# Mutating a minibinder against a Bacillus GNAT family acetyltransferase

The binder covered a largely hydrophobic stretch of β-sheet on a Bacillus acetyltransferase (GNAT) family protein, together with a neighbouring helix and the exposed edge of the C-terminal strand.

Target sequence: MYFCECLNDSNLPSTPIHETIKLASLDDIERIMKLRSDIAEFPAANESEKMLRQAIETNTGRTYYIEKDGAIIASSSTSAENSLSAMVVGVCTHPNHRGNGYASLILQKMIQDFTNEGRTLCLFYNNPAAGRIYKRLGFKDIGMWTMYR

Starting binder sequence: QTLEFKSAKEAAEYAVRLLNSLGFDVTMDDFPFPEDDDDDDDDDDELYILAIMQKMALYLLAKKRKN

Predicted starting complex, target first:
């Protein structure tokens, strides 16, 4: 896995984000979990809901989302937030809504907010195609981590 | 770096040992995981291992930026 960080918003487009991007509350957890359950890469276990609830309740992670017709169709979260940085996790888009750039728009909003707060966004990725998207947004590789099972 | 863990507990123990060796003051409470659901699902351990590793990485990044 590659470890990367985004220090500022200098790579973001100057145009406003054209989608309404919302910040989740506890009331949104069920709809976020529904989105994740529809994505084959996400586990169906309730432990992921516990982690999400705890992050919101303790202010150690935020979840940004886009909704269409009352359903959440794309989201991205932070975890392990501290005074200096946060980890981007759970980036996903519903299969029926892929190809519209929703994940990129959510990440742009997150970069704006965390830059305005003086915090660095970080993430791990494996997929080179995903890495190119993150680098366009201003993420830079700072290391490499390998995990085995 | 190449890291290999069988459980979330093992990952948390590693994180605590490494960070304290570098001058942090952390405990197992700083790297929480559910330990006693009789762990019926190995994929759940993977999620918590990743979360522990991500948190440890942010600690290491904070130390690097202070130098």
């Amino acid at each position: 896995m590659y470890f990367c960080e985004c220090l500022n918003d200098s790579n973001l487009p100057s145009t406003p984000i054209h989608e309404t991007i919302k910040l989740a509350s506890l009331d949104d957890i069920e709809r976020i979990m529904k989105l994740r359950s529809d994505i084959a890469e996400f586990p169906a276990a309730n432990e992921s809901e516990k982690m999400l609830r705890q992050a919101i309740e303790t202010n150690t992670g935020r979840t940004y989302y886009i909704e269409k017709d009352g359903a959440i169709i794309a989201s991205s979260s932070t975890s392990a937030e501290n005074s200096l940085s946060a980890m981007v996790v759970g980036v996903c888009t519903h299969p029926n809504h892929r190809g519209n750039g929703y994940a990129s728009l959510i990440l742009q909003k997150m970069i704006q907010d965390f830059t305005n707060e003086g915090r660095t966004l970080c993430l791990f990725y494996n997929n080179p195609a995903a890495g190119r998207i993150y680098k366009r947004l201003g993420f830079k590789d700072i290391g490499m981590w390998t995990m085995y099972r | 770096q190449t890291l290999e863990f069988k459980s979330a507990k093992e990952a948390a123990e590693y994180a605590v040992r490494l960070l304290n060796s570098l001058g942090f003051d952390v405990t197992m409470d700083d790297f929480p995981f559910p330990e006693d659901d009789d762990d019926d699902d190995d994929d759940d351990d993977e999620l918590y291992i990743l979360a522990i590793m991500q948190k440890m990485a942010l600690y290491l990044l904070a130390k690097k930026r202070k130098n």

The binder's first strand paired with target Met144, Thr146 and Tyr148, while its third helix lay across target Met87, Phe124, Trp145 and Met147. All structures and changes in binding were computed, and none was checked by experiment.

## 1. Positions 39 and 51

Mutating binder aspartate 39 to glutamate and alanine 51 to arginine was predicted to enhance affinity. Ala51, in the third helix, had only grazed target Met51, whereas Arg51 lay against target Met51 and Val89. Position 39, in the second helix, made no lasting contact either way. Arginine's longer reach was the likelier explanation, though it was not tested alone. This mutant became the current lead.

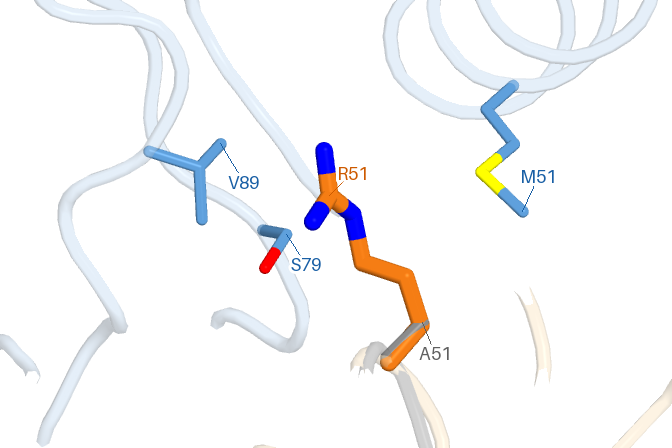
Alanine 51 to arginine near target Met51, Ser79 and Val89, with the old side chain gray, the new one orange and target residues blue. Each close-up shows one of several predicted models, with close polar atoms joined by dashes; the description keeps to bonds found in a majority of the models.

## 2. Positions 44 and 53

With aspartate 44 to tryptophan and methionine 53 to tryptophan, the binder was expected to bind less avidly. Asp44 had rested against target Glu47, and Met53 against target Met147. The mutant could not be placed reliably, so crowding by two bulky rings remained a guess. Neither mutation was kept.

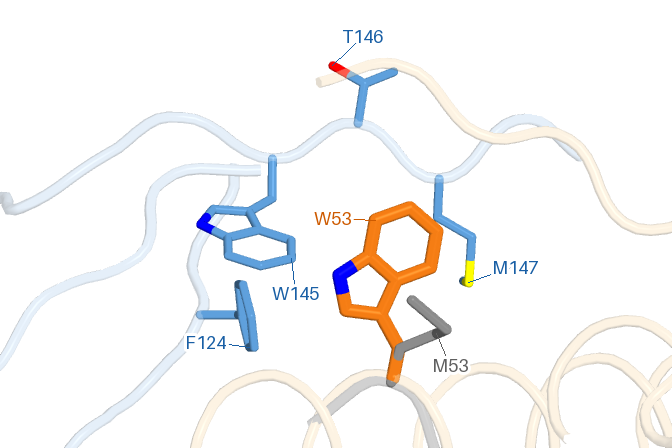
Methionine 53 to tryptophan beside target Phe124, Trp145 and Met147.

## 3. Position 1

Glutamine 1 to methionine strengthened the modelled interaction. In the current lead, binder Gln1 had formed a backbone hydrogen bond with target Thr146. Methionine kept it, bonded to the backbone of target Met144 as well, and leaned on target Trp145. A nonpolar side chain against that ring plausibly steadied the strand's end. Elsewhere, binder Ile49 met target Met147 and binder Met53 met target Phe124, while binder Thr2 left target Thr146. The mutation was carried forward.

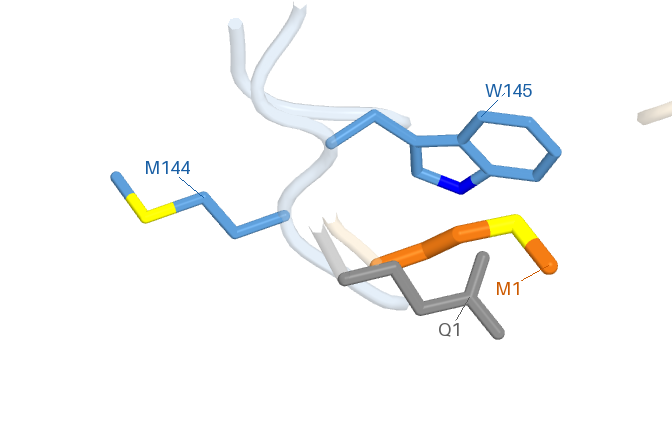
Glutamine 1 to methionine beside target Met144 and Trp145.

## 4. Positions 47 and 50

The computed verdict on leucine 47 to phenylalanine with leucine 50 to methionine was beneficial. Binder Phe47 retained leucine's contacts with Glu47, Ser48 and Met51 on the target helix, and exchanged target Asn46 for Ala44. Position 50 touched target Met1 before and after. The broad ring may have covered the helix better, but such similar contacts did not establish a cause. Both mutations entered the current lead.

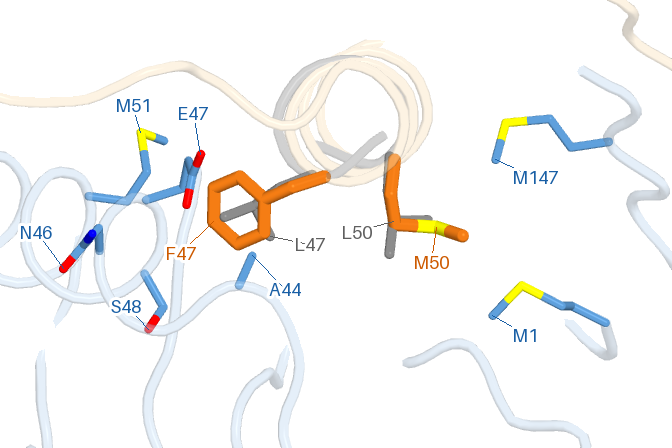
Leucine 47 to phenylalanine and leucine 50 to methionine, with target Met1, Ala44, Glu47, Ser48 and Met51.

## 5. Positions 44 and 55

Affinity with aspartate 44 to glutamate and lysine 55 to arginine was estimated to be far lower than that of the current lead. Binder Glu44 brought its negative charge close to target Glu47, and Arg55 only brushed target Ala80, where lysine had sat snugly. Binder Met53 also lost target Phe124. Repulsion and looser packing probably outweighed new hydrogen bonds from binder Asp42 and Tyr48 to target Arg149 and Glu47, respectively. The mutant was dropped.

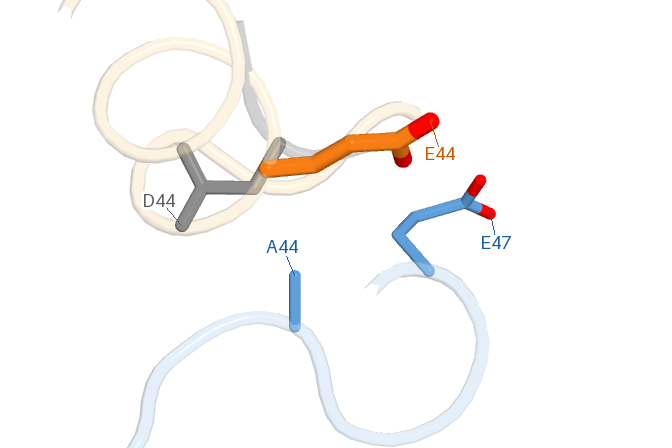
Aspartate 44 to glutamate beside target Ala44 and Glu47.

## 6. Positions 5 and 58

The takeaway for phenylalanine 5 to tyrosine with leucine 58 to glutamine was that predicted binding deteriorated sharply. Binder Phe5 had paired with the backbone of target Tyr148, and Leu58 had nestled among target Ala80, Ser85, Ala86, Met87 and Cys122. No dependable complex emerged. Burying a polar amide in that mostly nonpolar pocket could have been costly, although the tyrosine may also have contributed. Both were discarded.

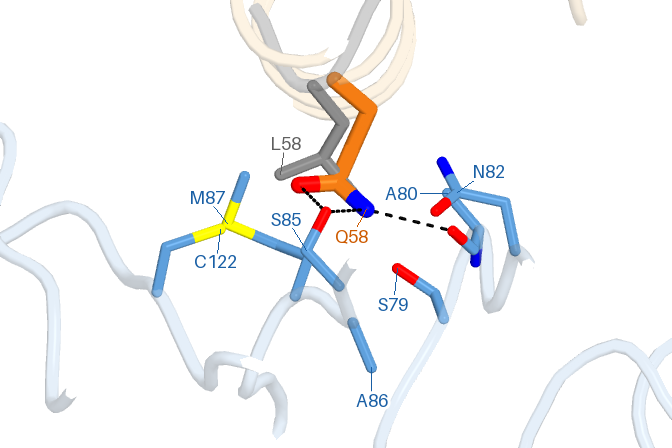
Leucine 58 to glutamine among target Ala80, Ser85, Ala86, Met87 and Cys122.

## 7. Positions 3 and 51

In the modelled complex, leucine 3 to tyrosine with arginine 51 to asparagine was an affinity-reducing change. Binder Tyr3 still touched target Trp145 and kept the backbone bonds to target Thr146 and Tyr148, while Asn51 still reached target Met51. Apart from binder Met53 parting from target Phe124, the contacts offered little explanation. The current lead stayed as it was.

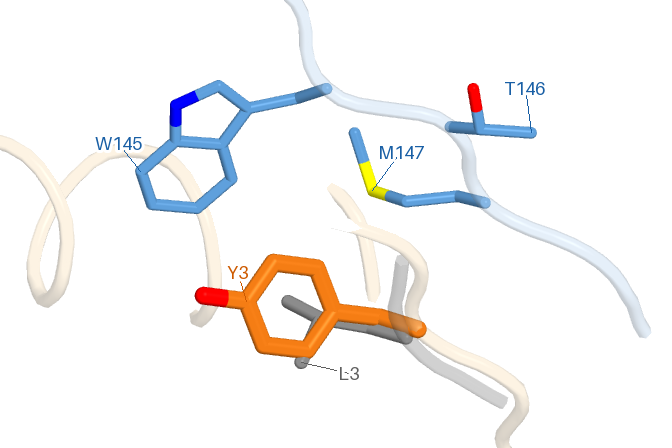
Leucine 3 to tyrosine along target Trp145, Thr146 and Met147.

## 8. Positions 61 and 65

With leucine 61 to phenylalanine and arginine 65 to glutamine, the binder was expected to bind far less avidly. Leu61 had lightly touched target Phe3, Glu5, Cys122 and Ile142, and Arg65 had formed a salt bridge with target Glu5. The mutant's placement was uncertain. Neutral glutamine could not supply that charge pairing, and the ring may have fitted poorly. Neither was retained.

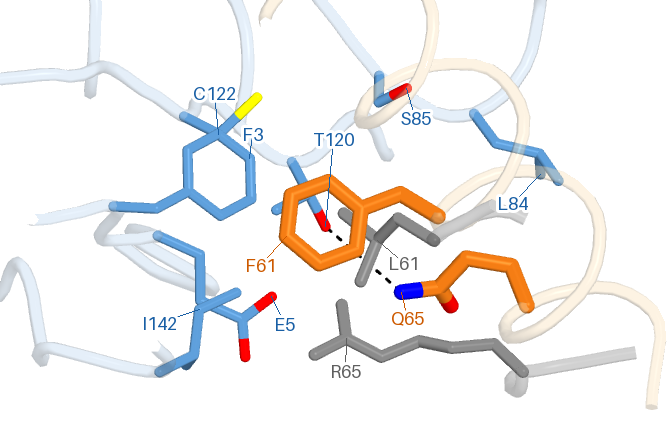
Leucine 61 to phenylalanine and arginine 65 to glutamine near target Phe3, Glu5, Cys122 and Ile142.

## 9. Positions 44 and 65

Aspartate 44 to glutamate with arginine 65 to threonine weakened the predicted interaction. Binder Glu44 again sat near the like charge of target Glu47. Thr65 gave up the salt bridge to target Glu5 and merely skimmed target Leu84. Both mutations looked electrostatically unfavorable, though their shares could not be separated. The pair was set aside.

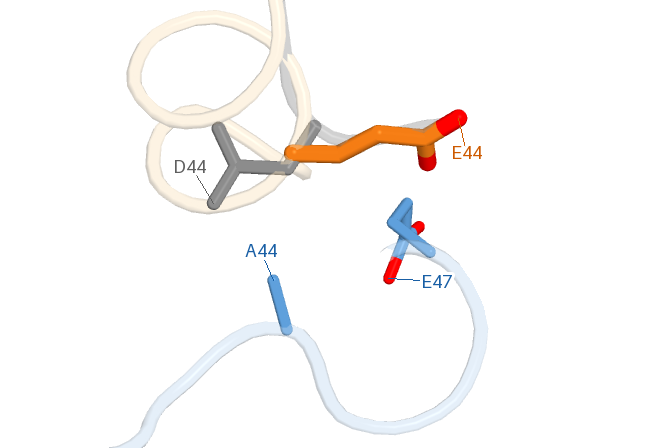
Aspartate 44 to glutamate, shown with target Ala44 and Glu47.

## 10. Positions 44 and 53

Aspartate 44 to isoleucine with methionine 53 to isoleucine was computed to be beneficial. Binder Ile44 stayed against target Glu47 without carrying a negative charge. Ile53 kept target Trp145 and Met147 but lost target Phe124, which binder Met50 picked up, and binder Asp43 gained target Pro43. Removing the acid may have helped, but paired tryptophans here had also removed it and fared worse, suggesting that size mattered too. Both isoleucines were carried forward.

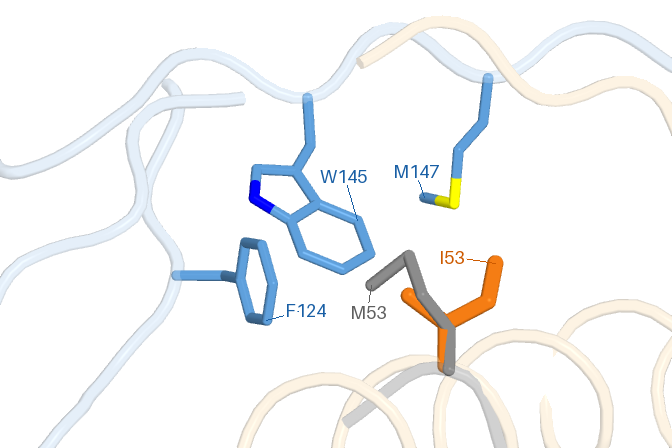
Methionine 53 to isoleucine beside target Phe124, Trp145 and Met147.

## 11. Position 43

Affinity with aspartate 43 to glutamate was estimated to be close to that of the current lead. The longer side chain kept its contact with target Pro43 and also reached target Ala44, hydrogen bonding to its backbone. That bond may simply have replaced one to water, yielding little net gain. Aspartate remained in the current lead.

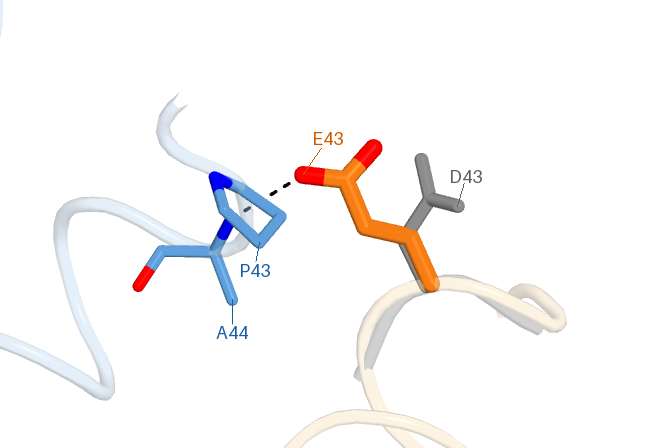
Aspartate 43 to glutamate beside target Pro43 and Ala44.

## 12. Positions 44 and 50

For isoleucine 44 to methionine with methionine 50 to glutamine, the takeaway was that modelled binding deteriorated. Binder Met44 touched target Ala44 as well as Glu47, and binder Thr2 regained target Thr146. Gln50, however, held no lasting contact where methionine had met target Met1 and Phe124. Losing that hydrophobic packing seemed the likelier cause. The mutant was not kept.

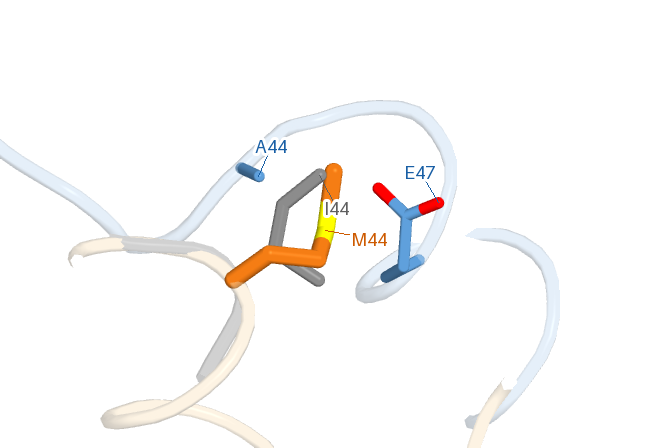
Isoleucine 44 to methionine beside target Ala44 and Glu47.

## 13. Positions 5 and 56

Phenylalanine 5 to serine with methionine 56 to tyrosine was predicted to reduce affinity greatly. Binder Phe5 had been in glancing contact with target Tyr148 and Arg149, and Met56 had rested on target Trp145. The mutant gave no trustworthy arrangement to inspect. Serine might have left the strand poorly supported, or tyrosine might have crowded the tryptophan. Both were dropped.

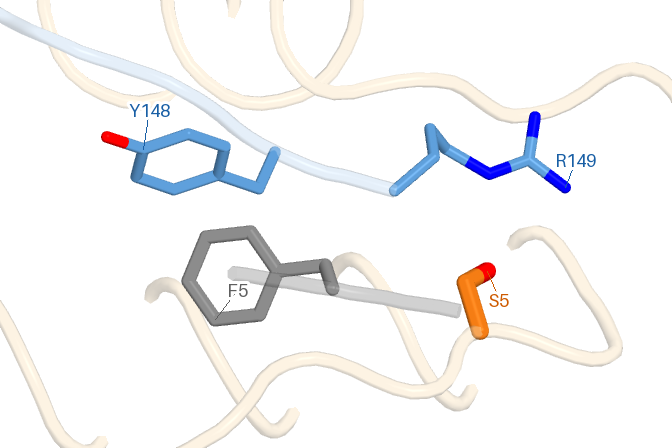
Phenylalanine 5 to serine near target Tyr148 and Arg149, with the mutant laid onto the earlier design's pose.

## 14. Positions 4 and 6

With glutamate 4 to valine and lysine 6 to glutamine, the binder was expected to bind much as before. Val4 lay against target Tyr148 just as glutamate had, suggesting that this contact needed no charge. In the adjoining loop, Gln6 gained a backbone hydrogen bond to target Arg149, where lysine had made no stable contact. Binder Asp42 also met that arginine, but these additions brought no evident advantage. The current lead was unchanged.

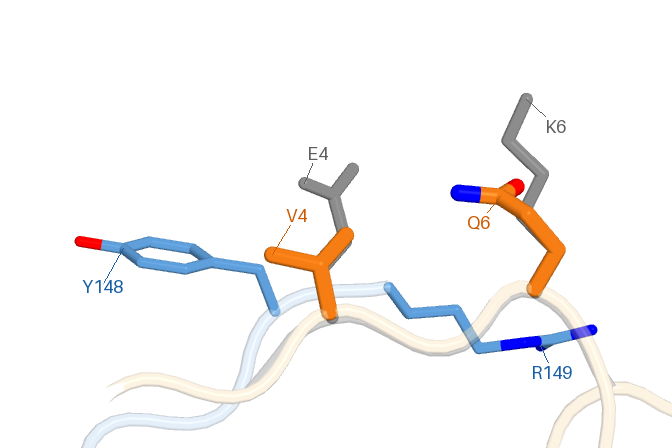
Glutamate 4 to valine and lysine 6 to glutamine beside target Tyr148 and Arg149.

## 15. Positions 43 and 45

Aspartate 43 to glutamate with aspartate 45 to phenylalanine strengthened the predicted interaction. Position 43 stayed against target Pro43, while Phe45 settled on target Arg149, where Asp45 had lacked a regular partner. Binder Glu39 gained a backbone hydrogen bond to that arginine, and contact with target Phe124 passed from binder Met50 to Ile53. Because Glu43 alone had been neutral, phenylalanine probably supplied the gain, perhaps because an aromatic ring suits arginine's long chain and flat charged end. Both mutations were kept.

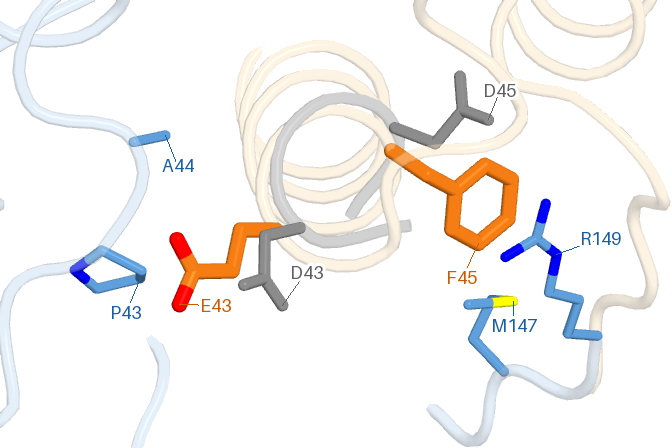
Aspartate 43 to glutamate and aspartate 45 to phenylalanine, with target Pro43, Ala44, Met147 and Arg149.

## 16. Positions 4 and 62

Glutamate 4 to asparagine with alanine 62 to methionine was computed to be inconsequential. Binder Asn4 preserved the contact with target Tyr148. Met62 reached target Asn82 and Leu84, whereas alanine had only grazed the leucine. Extra contact with this target loop apparently added little, and neither mutation was adopted.

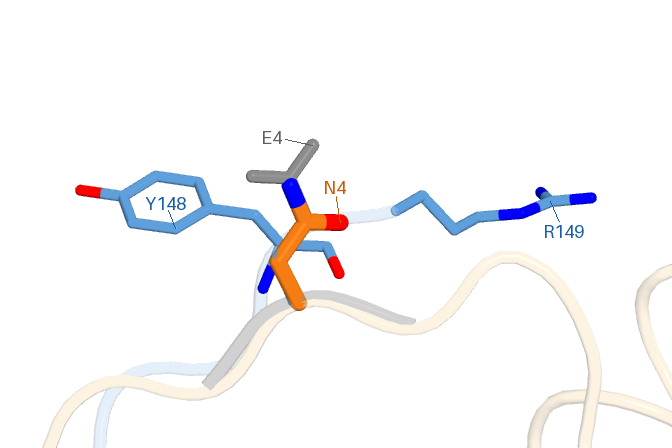
Glutamate 4 to asparagine beside target Tyr148 and Arg149.

## The resulting design

Mutant 15 was the best overall, with a confidently modelled interface and predicted binding far better than at the start. It carried the new residues Met1, Glu39, Glu43, Ile44, Phe45, Phe47, Met50, Arg51 and Ile53.

Final binder sequence: MTLEFKSAKEAAEYAVRLLNSLGFDVTMDDFPFPEDDDEDDDEIFEFYIMRIIQKMALYLLAKKRKN

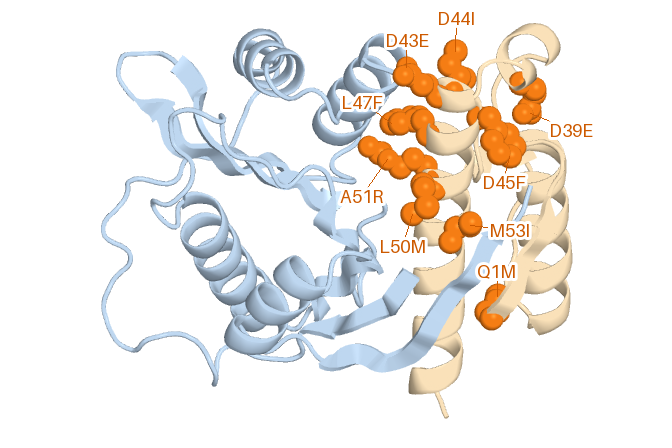
The whole final complex, with the target pale blue, the binder pale orange and side chains that differ from the start as orange spheres.

## What this target wants from a binder

The predictions favored a strand, binder positions 1 to 5, paired with the backbone of target Met144, Thr146 and Tyr148. Methionine at position 1, against target Trp145, was the only gain obtained from a lone mutation. Position 4 tolerated acidic, polar and nonpolar side chains.

Along the binder's third helix, they favored hydrophobic residues: Ile44 beside target Glu47, Phe45 on target Arg149, Phe47 against the target helix, and Met50, Ile53, Met56, Ala57 and Leu58 across the target sheet. Binder Arg51 supplied reach to target Met51, and binder Arg65 supplied a positive charge opposite target Glu5.

The warnings came from paired mutations and so remained inferences. The predictions argued against glutamate at binder position 44, glutamine at 50 or 58, tryptophans at 44 and 53 together, and loss of the arginine at 65. Mutants replacing binder Phe5, Lys55, Met56 or Leu61 also fared far worse, which favored leaving those residues in place.